The target is a protein phosphatase from Haloferax, or possibly one domain of it. Its binding site consists mostly of loops, and the binder is an 86-residue helical minibinder.

Target sequence: MDEILSGLYVGTSQDAGNQSLLQTHDIDTIVSLTYADPDGTVPQNTELRSIPMMDGPRNDSDEFDRAVTAVFESVRENNRALVHCSASASRSVAVTAVVVALVEECDIERAFQMVSDSRAVANPHDALRRRAQSSWSERKR

Starting binder: MSIEEKIREVMIKIFKAAGYSDKEIKEYVDLALKYVPKELLELAVLAYEDYSKLLDPKERLEEYKDLSAMLKRLIKKYKEEYEKNQ

Here is the predicted structure of the unmutated complex.
Amino acid sequence: MDEILSGLYVGTSQDAGNQSLLQTHDIDTIVSLTYADPDGTVPQNTELRSIPMMDGPRNDSDEFDRAVTAVFESVRENNRALVHCSASASRSVAVTAVVVALVEECDIERAFQMVSDSRAVANPHDALRRRAQSSWSERKR
Amino acid sequence: MSIEEKIREVMIKIFKAAGYSDKEIKEYVDLALKYVPKELLELAVLAYEDYSKLLDPKERLEEYKDLSAMLKRLIKKYKEEYEKNQ
Repeated sequence: MDEILSGLYVGTSQDAGNQSLLQTHDIDTIVSLTYADPDGTVPQNTELRSIPMMDGPRNDSDEFDRAVTAVFESVRENNRALVHCSASASRSVAVTAVVVALVEECDIERAFQMVSDSRAVANPHDALRRRAQSSWSERKR
Repeated sequence: MSIEEKIREVMIKIFKAAGYSDKEIKEYVDLALKYVPKELLELAVLAYEDYSKLLDPKERLEEYKDLSAMLKRLIKKYKEEYEKNQ
């Protein structure tokens, strides 16, 4: 898993179920974007926020926005957070990009660049890029 | 091919990729067609087709496993709603 901002990580379902990895990075909260549970055991003192969504053009705007809110609140509270989807190239990248834009007060294009600089496998679907842009724009209003 | 036949075909592929037995697959397919609104099952079919076109084989497998979890949640939800209204 990769740190995008101090205390904000993006990873896979396998990372989210890896107790040793979560403990090493002091992860307080997992925001899970998958319908399946994490691959493994989540520590008892770690909060699991399940906000499942589909990748690609069939993503749900309400679920996406709930995920952004959950992650943003965790960062604002200085909780150490892991955002994950299945392979972590699309959904979690797009959600995290909106949070980065809000926290860093930068535009969404810069935020996607920051996520890609830290996570080489980042390859969000165009539909998720558009979802992120819409979510970010509505939140600036 | 009928919408039902397409749903059966794709759900079999999804659950096989997720490692379910033929017996389990038959049960989930039958329950889904009985309880879940067809529109939601069609969304899973479309997602399967999108993943098949857009993802490499390793990523595809992970997303098919997650689609199976989504379908199980839908079956549980709508079966429980049916039973509550009896």

At the start, the binder's third helix meets target Asp55 and Arg58, while its fourth lies against target Thr34, Tyr35, Ala36, Met54 and Arg91. Every structure and binding outcome here comes from computation, not experiment. Each mutant is made from, and compared with, the best design so far, called the parent. Edits always refer to binder residues.

## Mutant 1: positions 62, 63 and 69

Q: Binder Glu62 sits near the like charge of target Asp39, Glu63 forms a salt bridge with target Arg91, and Ala69 rests on target Tyr35 and Ala36. What does p.Glu62Gln/p.Glu63Leu/p.Ala69Leu do?

A: It ranks far worse, and the model cannot place the binder reliably. Removing two acids may weaken the attraction to target Arg91, but the three edits cannot be separated.

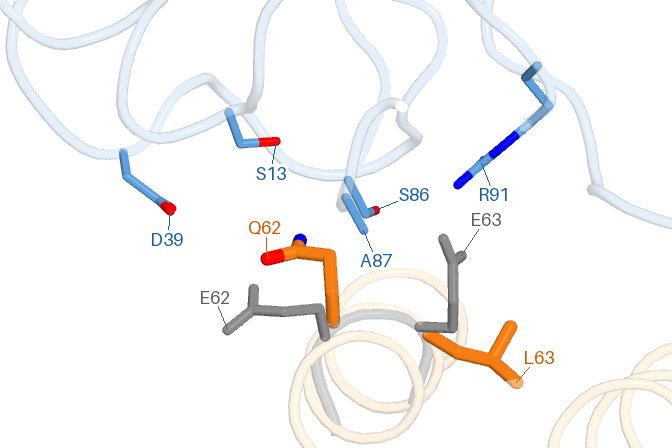
The p.Glu63Leu/p.Glu62Gln edits laid onto the parent's pose, with old side chains gray, new ones orange, and target Ser13, Asp39, Ser86, Ala87 and Arg91 blue. Here and below, any dashes link polar atoms that lie close in one sampled model; the text counts only contacts that most of the models share.

## Mutant 2: positions 47, 50 and 62

Q: Binder Ala47 grazes target Met54, Asp50 pairs with target Arg58, and Glu62 lies near target Asp39. How does p.Ala47Glu/p.Asp50Ser/p.Glu62Leu fare?

A: The predicted effect is negative. Glu47 meets target Asp55 and Leu62 meets target Gln14 and Ser86, but Ser50 has no lasting partner. Binder Leu43 replaces Leu46 against target Arg58. The lost salt bridge and the meeting of two acids may outweigh the new packing.

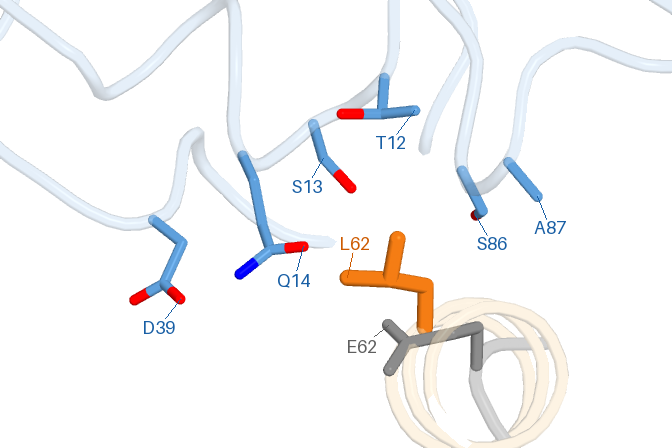
The p.Glu62Leu edit with target Thr12, Ser13, Gln14, Asp39, Ser86 and Ala87.

## Mutant 3: positions 46, 59 and 69

Q: Binder Leu46 leans on target Arg58, Glu59 brushes target Ala87, and Ala69 touches target Tyr35 and Ala36. What follows from p.Leu46Tyr/p.Glu59Arg/p.Ala69Leu?

A: This mutant is predicted to bind more weakly. Tyr46 stays on target Arg58 and Arg59 settles against target Ala87, while Leu69 keeps only target Ala36. Losing this contact with target Tyr35 may contribute.

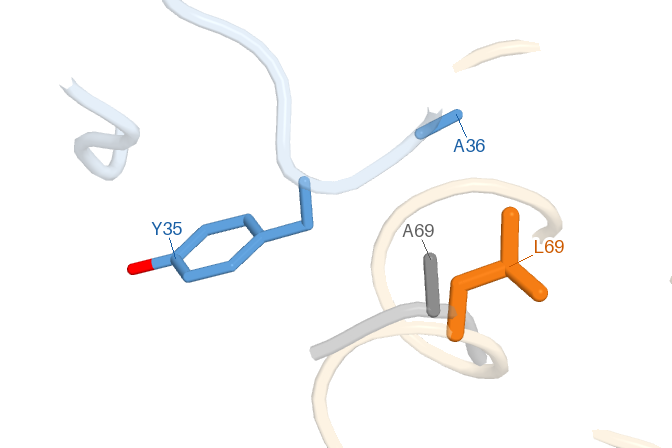
The p.Ala69Leu edit beside target Tyr35 and Ala36.

## Mutant 4: position 66

Q: Binder Asp66 lies against target Thr34 and Tyr35, hydrogen-bonds to the backbone of target Tyr35 and Ala36, and forms a salt bridge with target Arg91. What does p.Asp66Asn do?

A: It is predicted to be very harmful, leaving no dependable binding arrangement. Asparagine keeps the size but drops the charge and swaps a hydrogen-bond acceptor for a donor. That probably suits neither an arginine nor backbone NH groups.

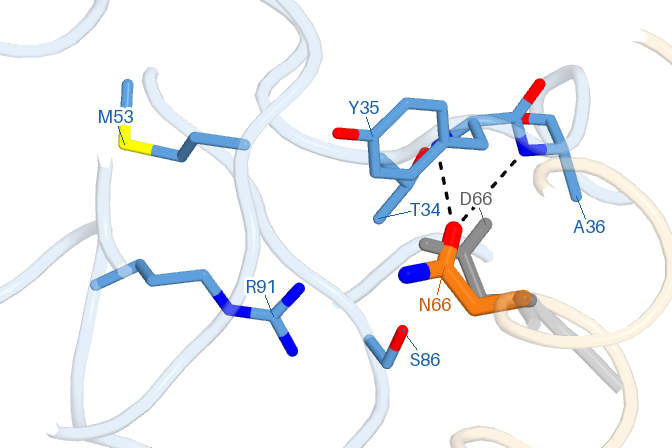
The p.Asp66Asn edit among target Thr34, Tyr35, Ala36, Met53, Ser86 and Arg91.

## Mutant 5: positions 46, 59 and 66

Q: Binder Leu46 touches target Arg58, Glu59 skims target Ala87, and Asp66 links the target's Tyr35 loop with its Arg91. How does p.Leu46His/p.Glu59Leu/p.Asp66Tyr compare?

A: It ranks far worse, with the binder's placement uncertain. Mutant 4 suggests that losing the acid at 66 could be enough, though the other edits may add to the damage.

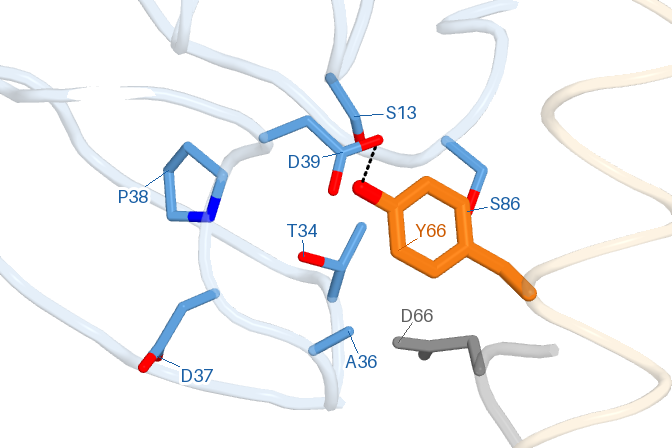
The p.Asp66Tyr edit with target Ser13, Thr34, Ala36, Asp37, Pro38, Asp39 and Ser86.

## Mutant 6: positions 63, 66 and 69

Q: Binder Glu63 and Asp66 both pair with target Arg91, while Asp66 and Ala69 contact the target's Tyr35 loop. What comes of p.Glu63Asn/p.Asp66Glu/p.Ala69Phe?

A: The mutant ranks better and becomes the parent, carrying all three edits forward. Asn63 gives up its salt bridge and only grazes target Asp55, but Glu66 preserves the contacts of Asp66. Phe69 covers target Tyr35 and Ala36, and binder Leu43 now meets target Met54 and Arg58. One well-placed acid may satisfy target Arg91 while the ring adds packing surface, although no edit can take sole credit.

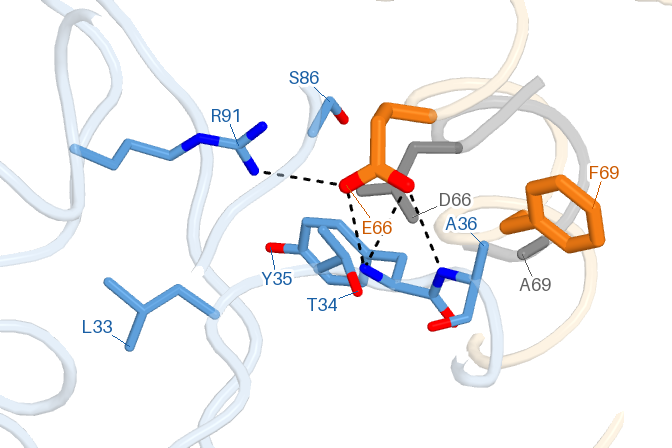
The p.Asp66Glu/p.Ala69Phe edits with target Leu33, Thr34, Tyr35, Ala36, Ser86 and Arg91.

## Mutant 7: positions 47, 66 and 73

Q: Binder Ala47 lightly touches target Met54 and Arg58, Glu66 pairs with target Arg91, and both Glu66 and Arg73 hydrogen-bond to the backbone of target Tyr35. What does p.Ala47Gly/p.Glu66Lys/p.Arg73Tyr do?

A: The predicted effect is strongly negative, and no trustworthy complex emerges. Lysine would bring a positive charge near target Arg91, glycine may loosen the helix, and tyrosine may miss arginine's hydrogen bond.

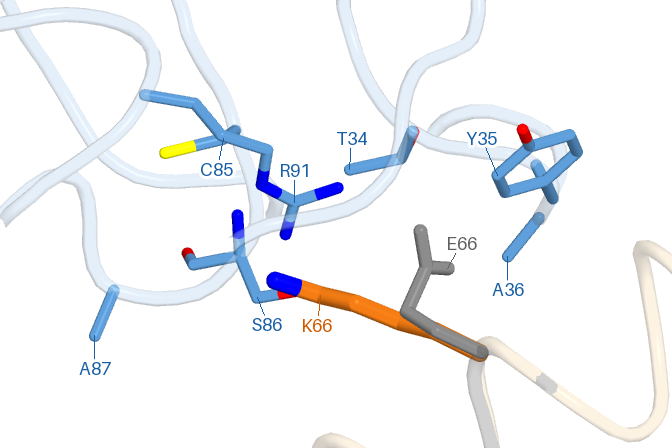
The p.Glu66Lys edit on the parent's pose, with target Thr34, Tyr35, Ala36, Cys85, Ser86, Ala87 and Arg91.

## Mutant 8: position 43

Q: Binder Leu43 sits against target Met54 and Arg58. How does p.Leu43Ile fare?

A: The mutant is predicted to bind much more weakly and has no reliable docking position. Isoleucine is similarly hydrophobic but branches nearer the backbone, which may disturb the helix or the fit. The contacts alone do not explain so large an effect.

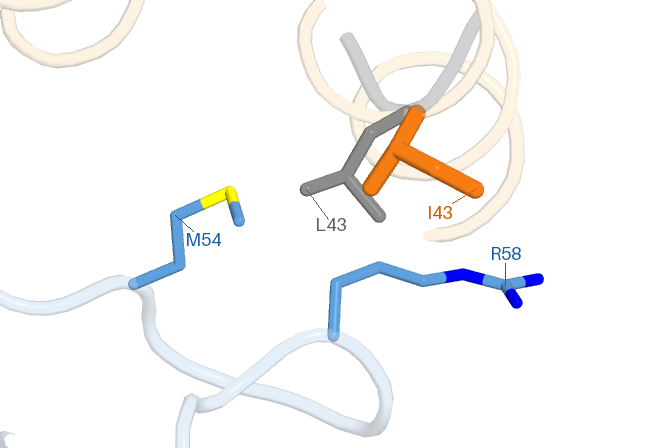
The p.Leu43Ile edit on the parent's pose, beside target Met54 and Arg58.

## Mutant 9: position 59

Q: In the parent, binder Glu59 lies close to another acid, target Asp55. What does p.Glu59Tyr do?

A: It is predicted to be very helpful, and this mutant becomes the parent. Tyr59 hydrogen-bonds to target Asp55 and rests against both it and target Ser88. Binder Glu66 also gains packing against target Arg91. The likely reason is that a neutral hydrogen-bond donor with a broad ring replaces a repelling charge.

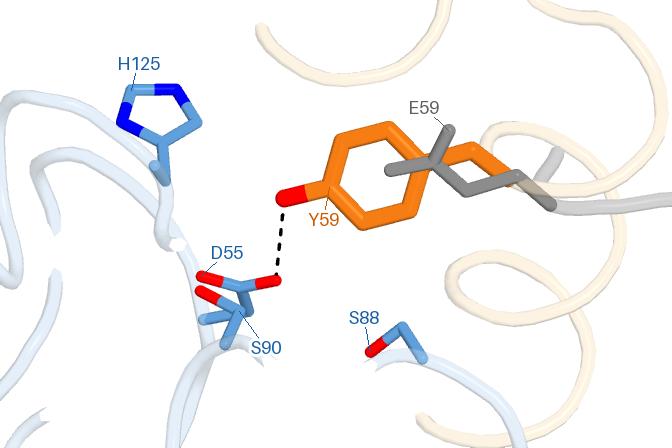
The p.Glu59Tyr edit with target Asp55, Ser88, Ser90 and His125.

## Mutant 10: position 73

Q: Binder Arg73 lies along target Tyr35, hydrogen-bonds to its backbone and now forms a salt bridge with target Asp37. What follows from p.Arg73Asn?

A: The design ranks far worse, and its position on the target is unresolved. Asparagine is polar but short and neutral, so it probably lacks the reach and charge these interactions need.

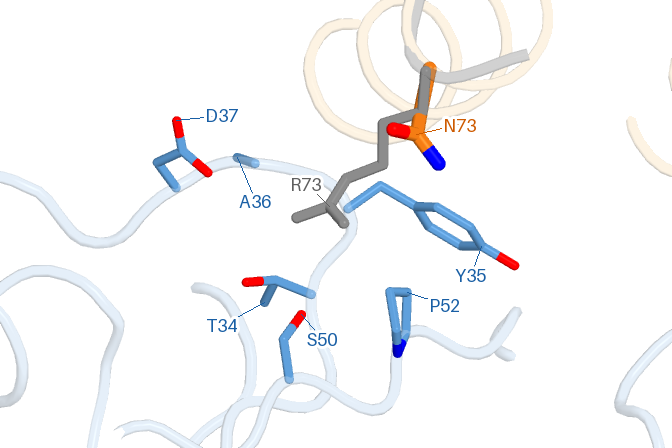
The p.Arg73Asn edit on the parent's pose, with target Thr34, Tyr35, Ala36, Asp37, Ser50 and Pro52.

## Mutant 11: positions 50, 59 and 66

Q: Binder Asp50 touches target Pro57 and pairs with target Arg58, Tyr59 bonds to target Asp55, and Glu66 holds the target's Tyr35 loop and Arg91. How does p.Asp50Glu/p.Tyr59Pro/p.Glu66Met compare?

A: By the model, it is far less likely to bind, and new contacts cannot be assigned. Proline removes the hydroxyl and ring at 59, and methionine removes the charge at 66. Either could account for the result, so the longer acid at 50 cannot be judged.

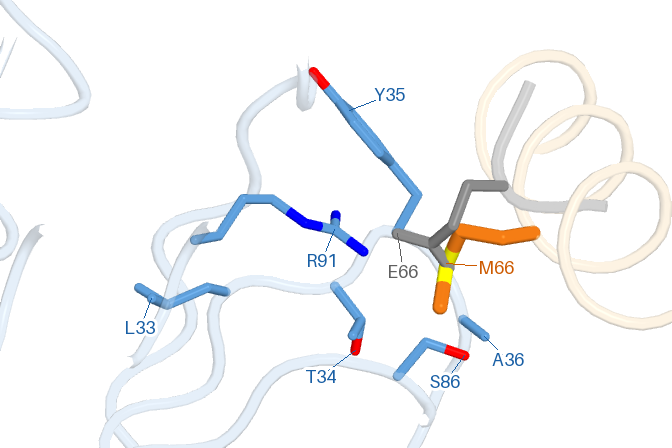
The p.Glu66Met edit on the parent's pose, with target Leu33, Thr34, Tyr35, Ala36, Ser86 and Arg91.

## Mutant 12: positions 46, 62 and 66

Q: Binder Leu46 touches target Arg58, Glu62 now hydrogen-bonds to target Ser86 and the backbone of target Ala87, and Glu66 pairs with target Arg91. What does p.Leu46Glu/p.Glu62Met/p.Glu66Phe do?

A: It is predicted to be very harmful, with no convincing fit. Two hydrogen-bonding acids become nonpolar, which probably leaves their polar partners on the target unsatisfied.

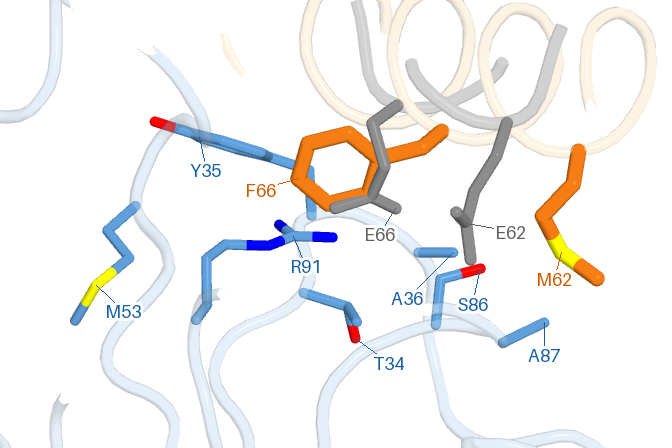
The p.Glu66Phe/p.Glu62Met edits on the parent's pose, with target Thr34, Tyr35, Ala36, Met53, Ser86, Ala87 and Arg91.

## Mutant 13: position 66

Q: Besides making its polar bonds, binder Glu66 presses against target Thr34, Tyr35 and Arg91. What comes of p.Glu66Tyr alone?

A: The mutant ranks far worse and cannot be positioned with confidence. A ring offers packing surface but apparently cannot replace a carboxylate that accepts backbone hydrogen bonds and balances an arginine.

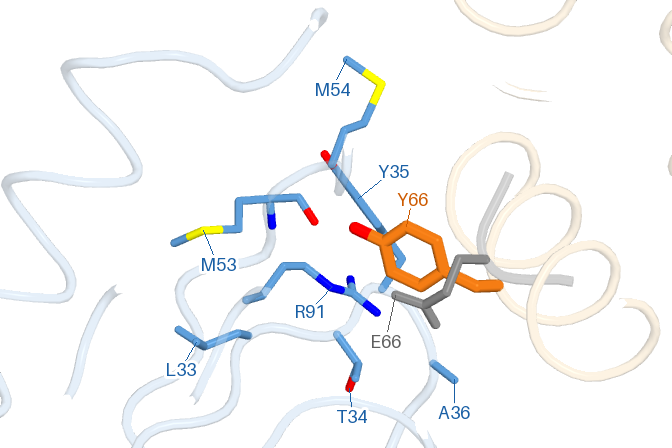
The p.Glu66Tyr edit on the parent's pose, with target Leu33, Thr34, Tyr35, Ala36, Met53, Met54 and Arg91.

## Mutant 14: position 43

Q: Binder Leu43 still contacts target Met54 and Arg58. How does p.Leu43Trp fare?

A: The predicted effect is negative. Trp43 keeps both partners, and binder Tyr51 gains a contact with target Met54, so the contacts do not explain the decline. The bulky ring may simply fit less comfortably than leucine.

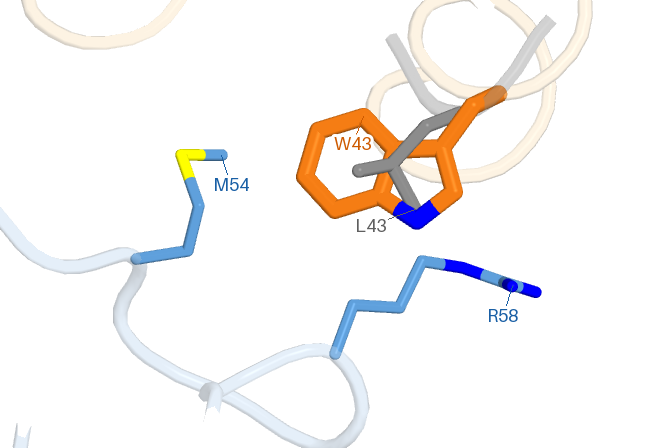
The p.Leu43Trp edit beside target Met54 and Arg58.

## Mutant 15: positions 59, 62 and 69

Q: Binder Tyr59 bonds to target Asp55, Glu62 bonds to target Ser86 and Ala87, and Phe69 covers target Tyr35 and Ala36. What does p.Tyr59Asp/p.Glu62Trp/p.Phe69Tyr do?

A: It is predicted to bind much more weakly, with no clear interface. Asp59 plausibly restores the repulsion from target Asp55, and Trp62 may crowd the target's Ser86 loop. The effect of the added hydroxyl at 69 remains unknown.

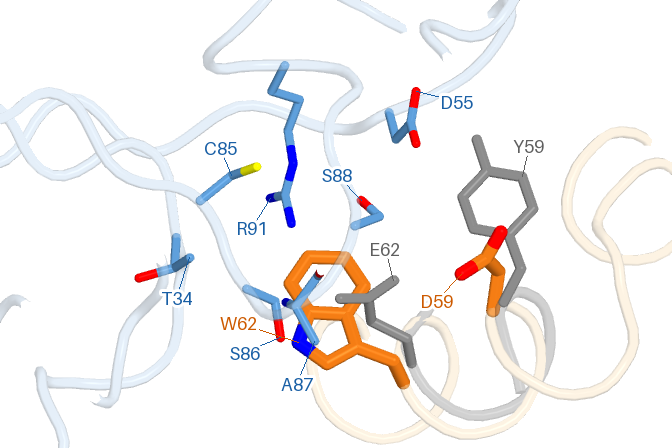
The p.Glu62Trp/p.Tyr59Asp edits on the parent's pose, with target Thr34, Asp55, Cys85, Ser86, Ala87, Ser88 and Arg91.

## Mutant 16: positions 43, 47 and 62

Q: Binder Leu43 rests on target Met54 and Arg58, Ala47 just brushes them, and Glu62 bonds to the target's Ser86 loop. How does p.Leu43Ala/p.Ala47Leu/p.Glu62Gln compare?

A: The model finds it far less likely to bind and settles on no placement. Position 43 has already proved sensitive, so shortening it is a plausible cause. Crowding at 47 or weaker hydrogen bonding at 62 could also contribute.

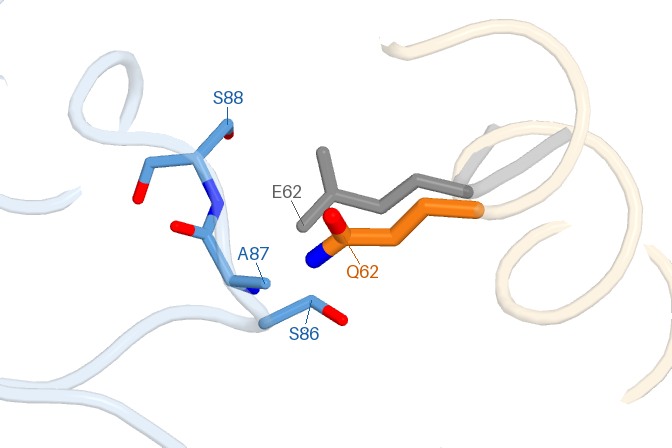
The p.Glu62Gln edit on the parent's pose, with target Ser86, Ala87 and Ser88.

## Mutant 17: position 51

Q: Binder Tyr51 lies against target Asp55 and hydrogen-bonds to its backbone. What follows from p.Tyr51Glu?

A: The predicted effect is strongly negative, and the bound arrangement is uncertain. Glutamate probably loses both the ring's packing and the hydroxyl's bond, while bringing a like charge toward target Asp55.

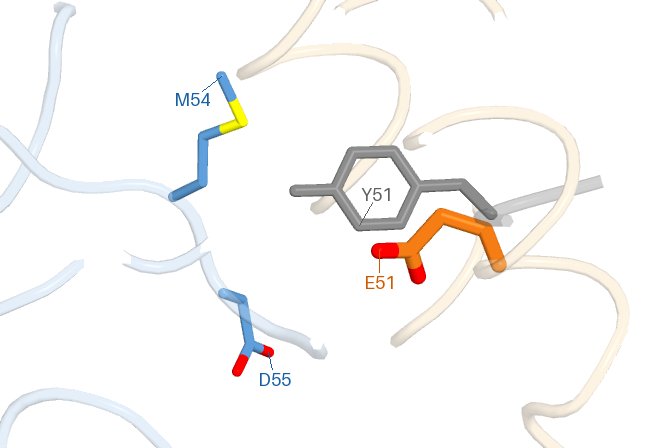
The p.Tyr51Glu edit beside target Met54 and Asp55.

## What this target wants

The best design is mutant 9, which carries p.Glu59Tyr/p.Glu63Asn/p.Asp66Glu/p.Ala69Phe relative to the start. It ranks far better than the starting binder, and its interface is predicted with confidence.

Final binder: MSIEEKIREVMIKIFKAAGYSDKEIKEYVDLALKYVPKELLELAVLAYEDYSKLLDPKYRLENYKELSFMLKRLIKKYKEEYEKNQ

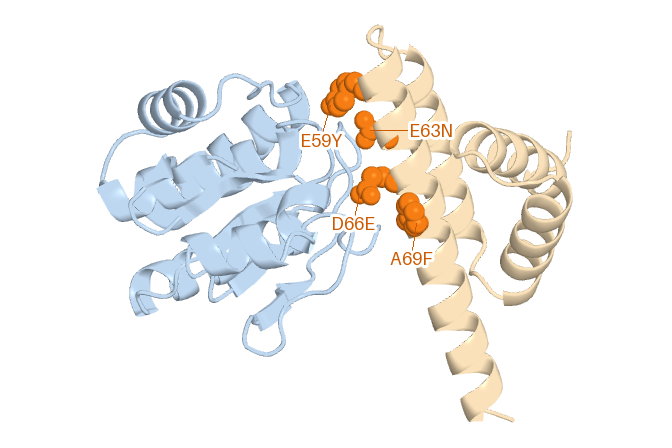
The whole final complex, with the target pale blue, the binder pale orange and side chains that differ from the start as orange spheres.

On the binder's fourth helix, the predictions favor an acid at 66 to join target Arg91 to the backbone of the target's Tyr35 loop. They also favor a long, positive arginine at 73 for target Tyr35 and Asp37, and tyrosine at 59 for target Asp55 and Ser88. Binder Glu62 supplies hydrogen bonds, while Phe69 and Met70 supply nonpolar surface against target Tyr35. The case for these three is weaker, since 62 and 69 change only alongside other edits and 70 is never varied.

On the third helix, the predictions favor leucine at 43 against target Met54 and Arg58, and tyrosine at 51 against target Asp55. Binder Leu46 and Asp50 give target Arg58 packing and an opposite charge, though neither is tested alone.

The predictions argue against neutral or positive residues at 66, acids at 51 or 59 near target Asp55, and a short, neutral side chain at 73. They also warn against assuming that similar residues are interchangeable, since asparagine for aspartate at 66 and isoleucine for leucine at 43 are both predicted to be very harmful.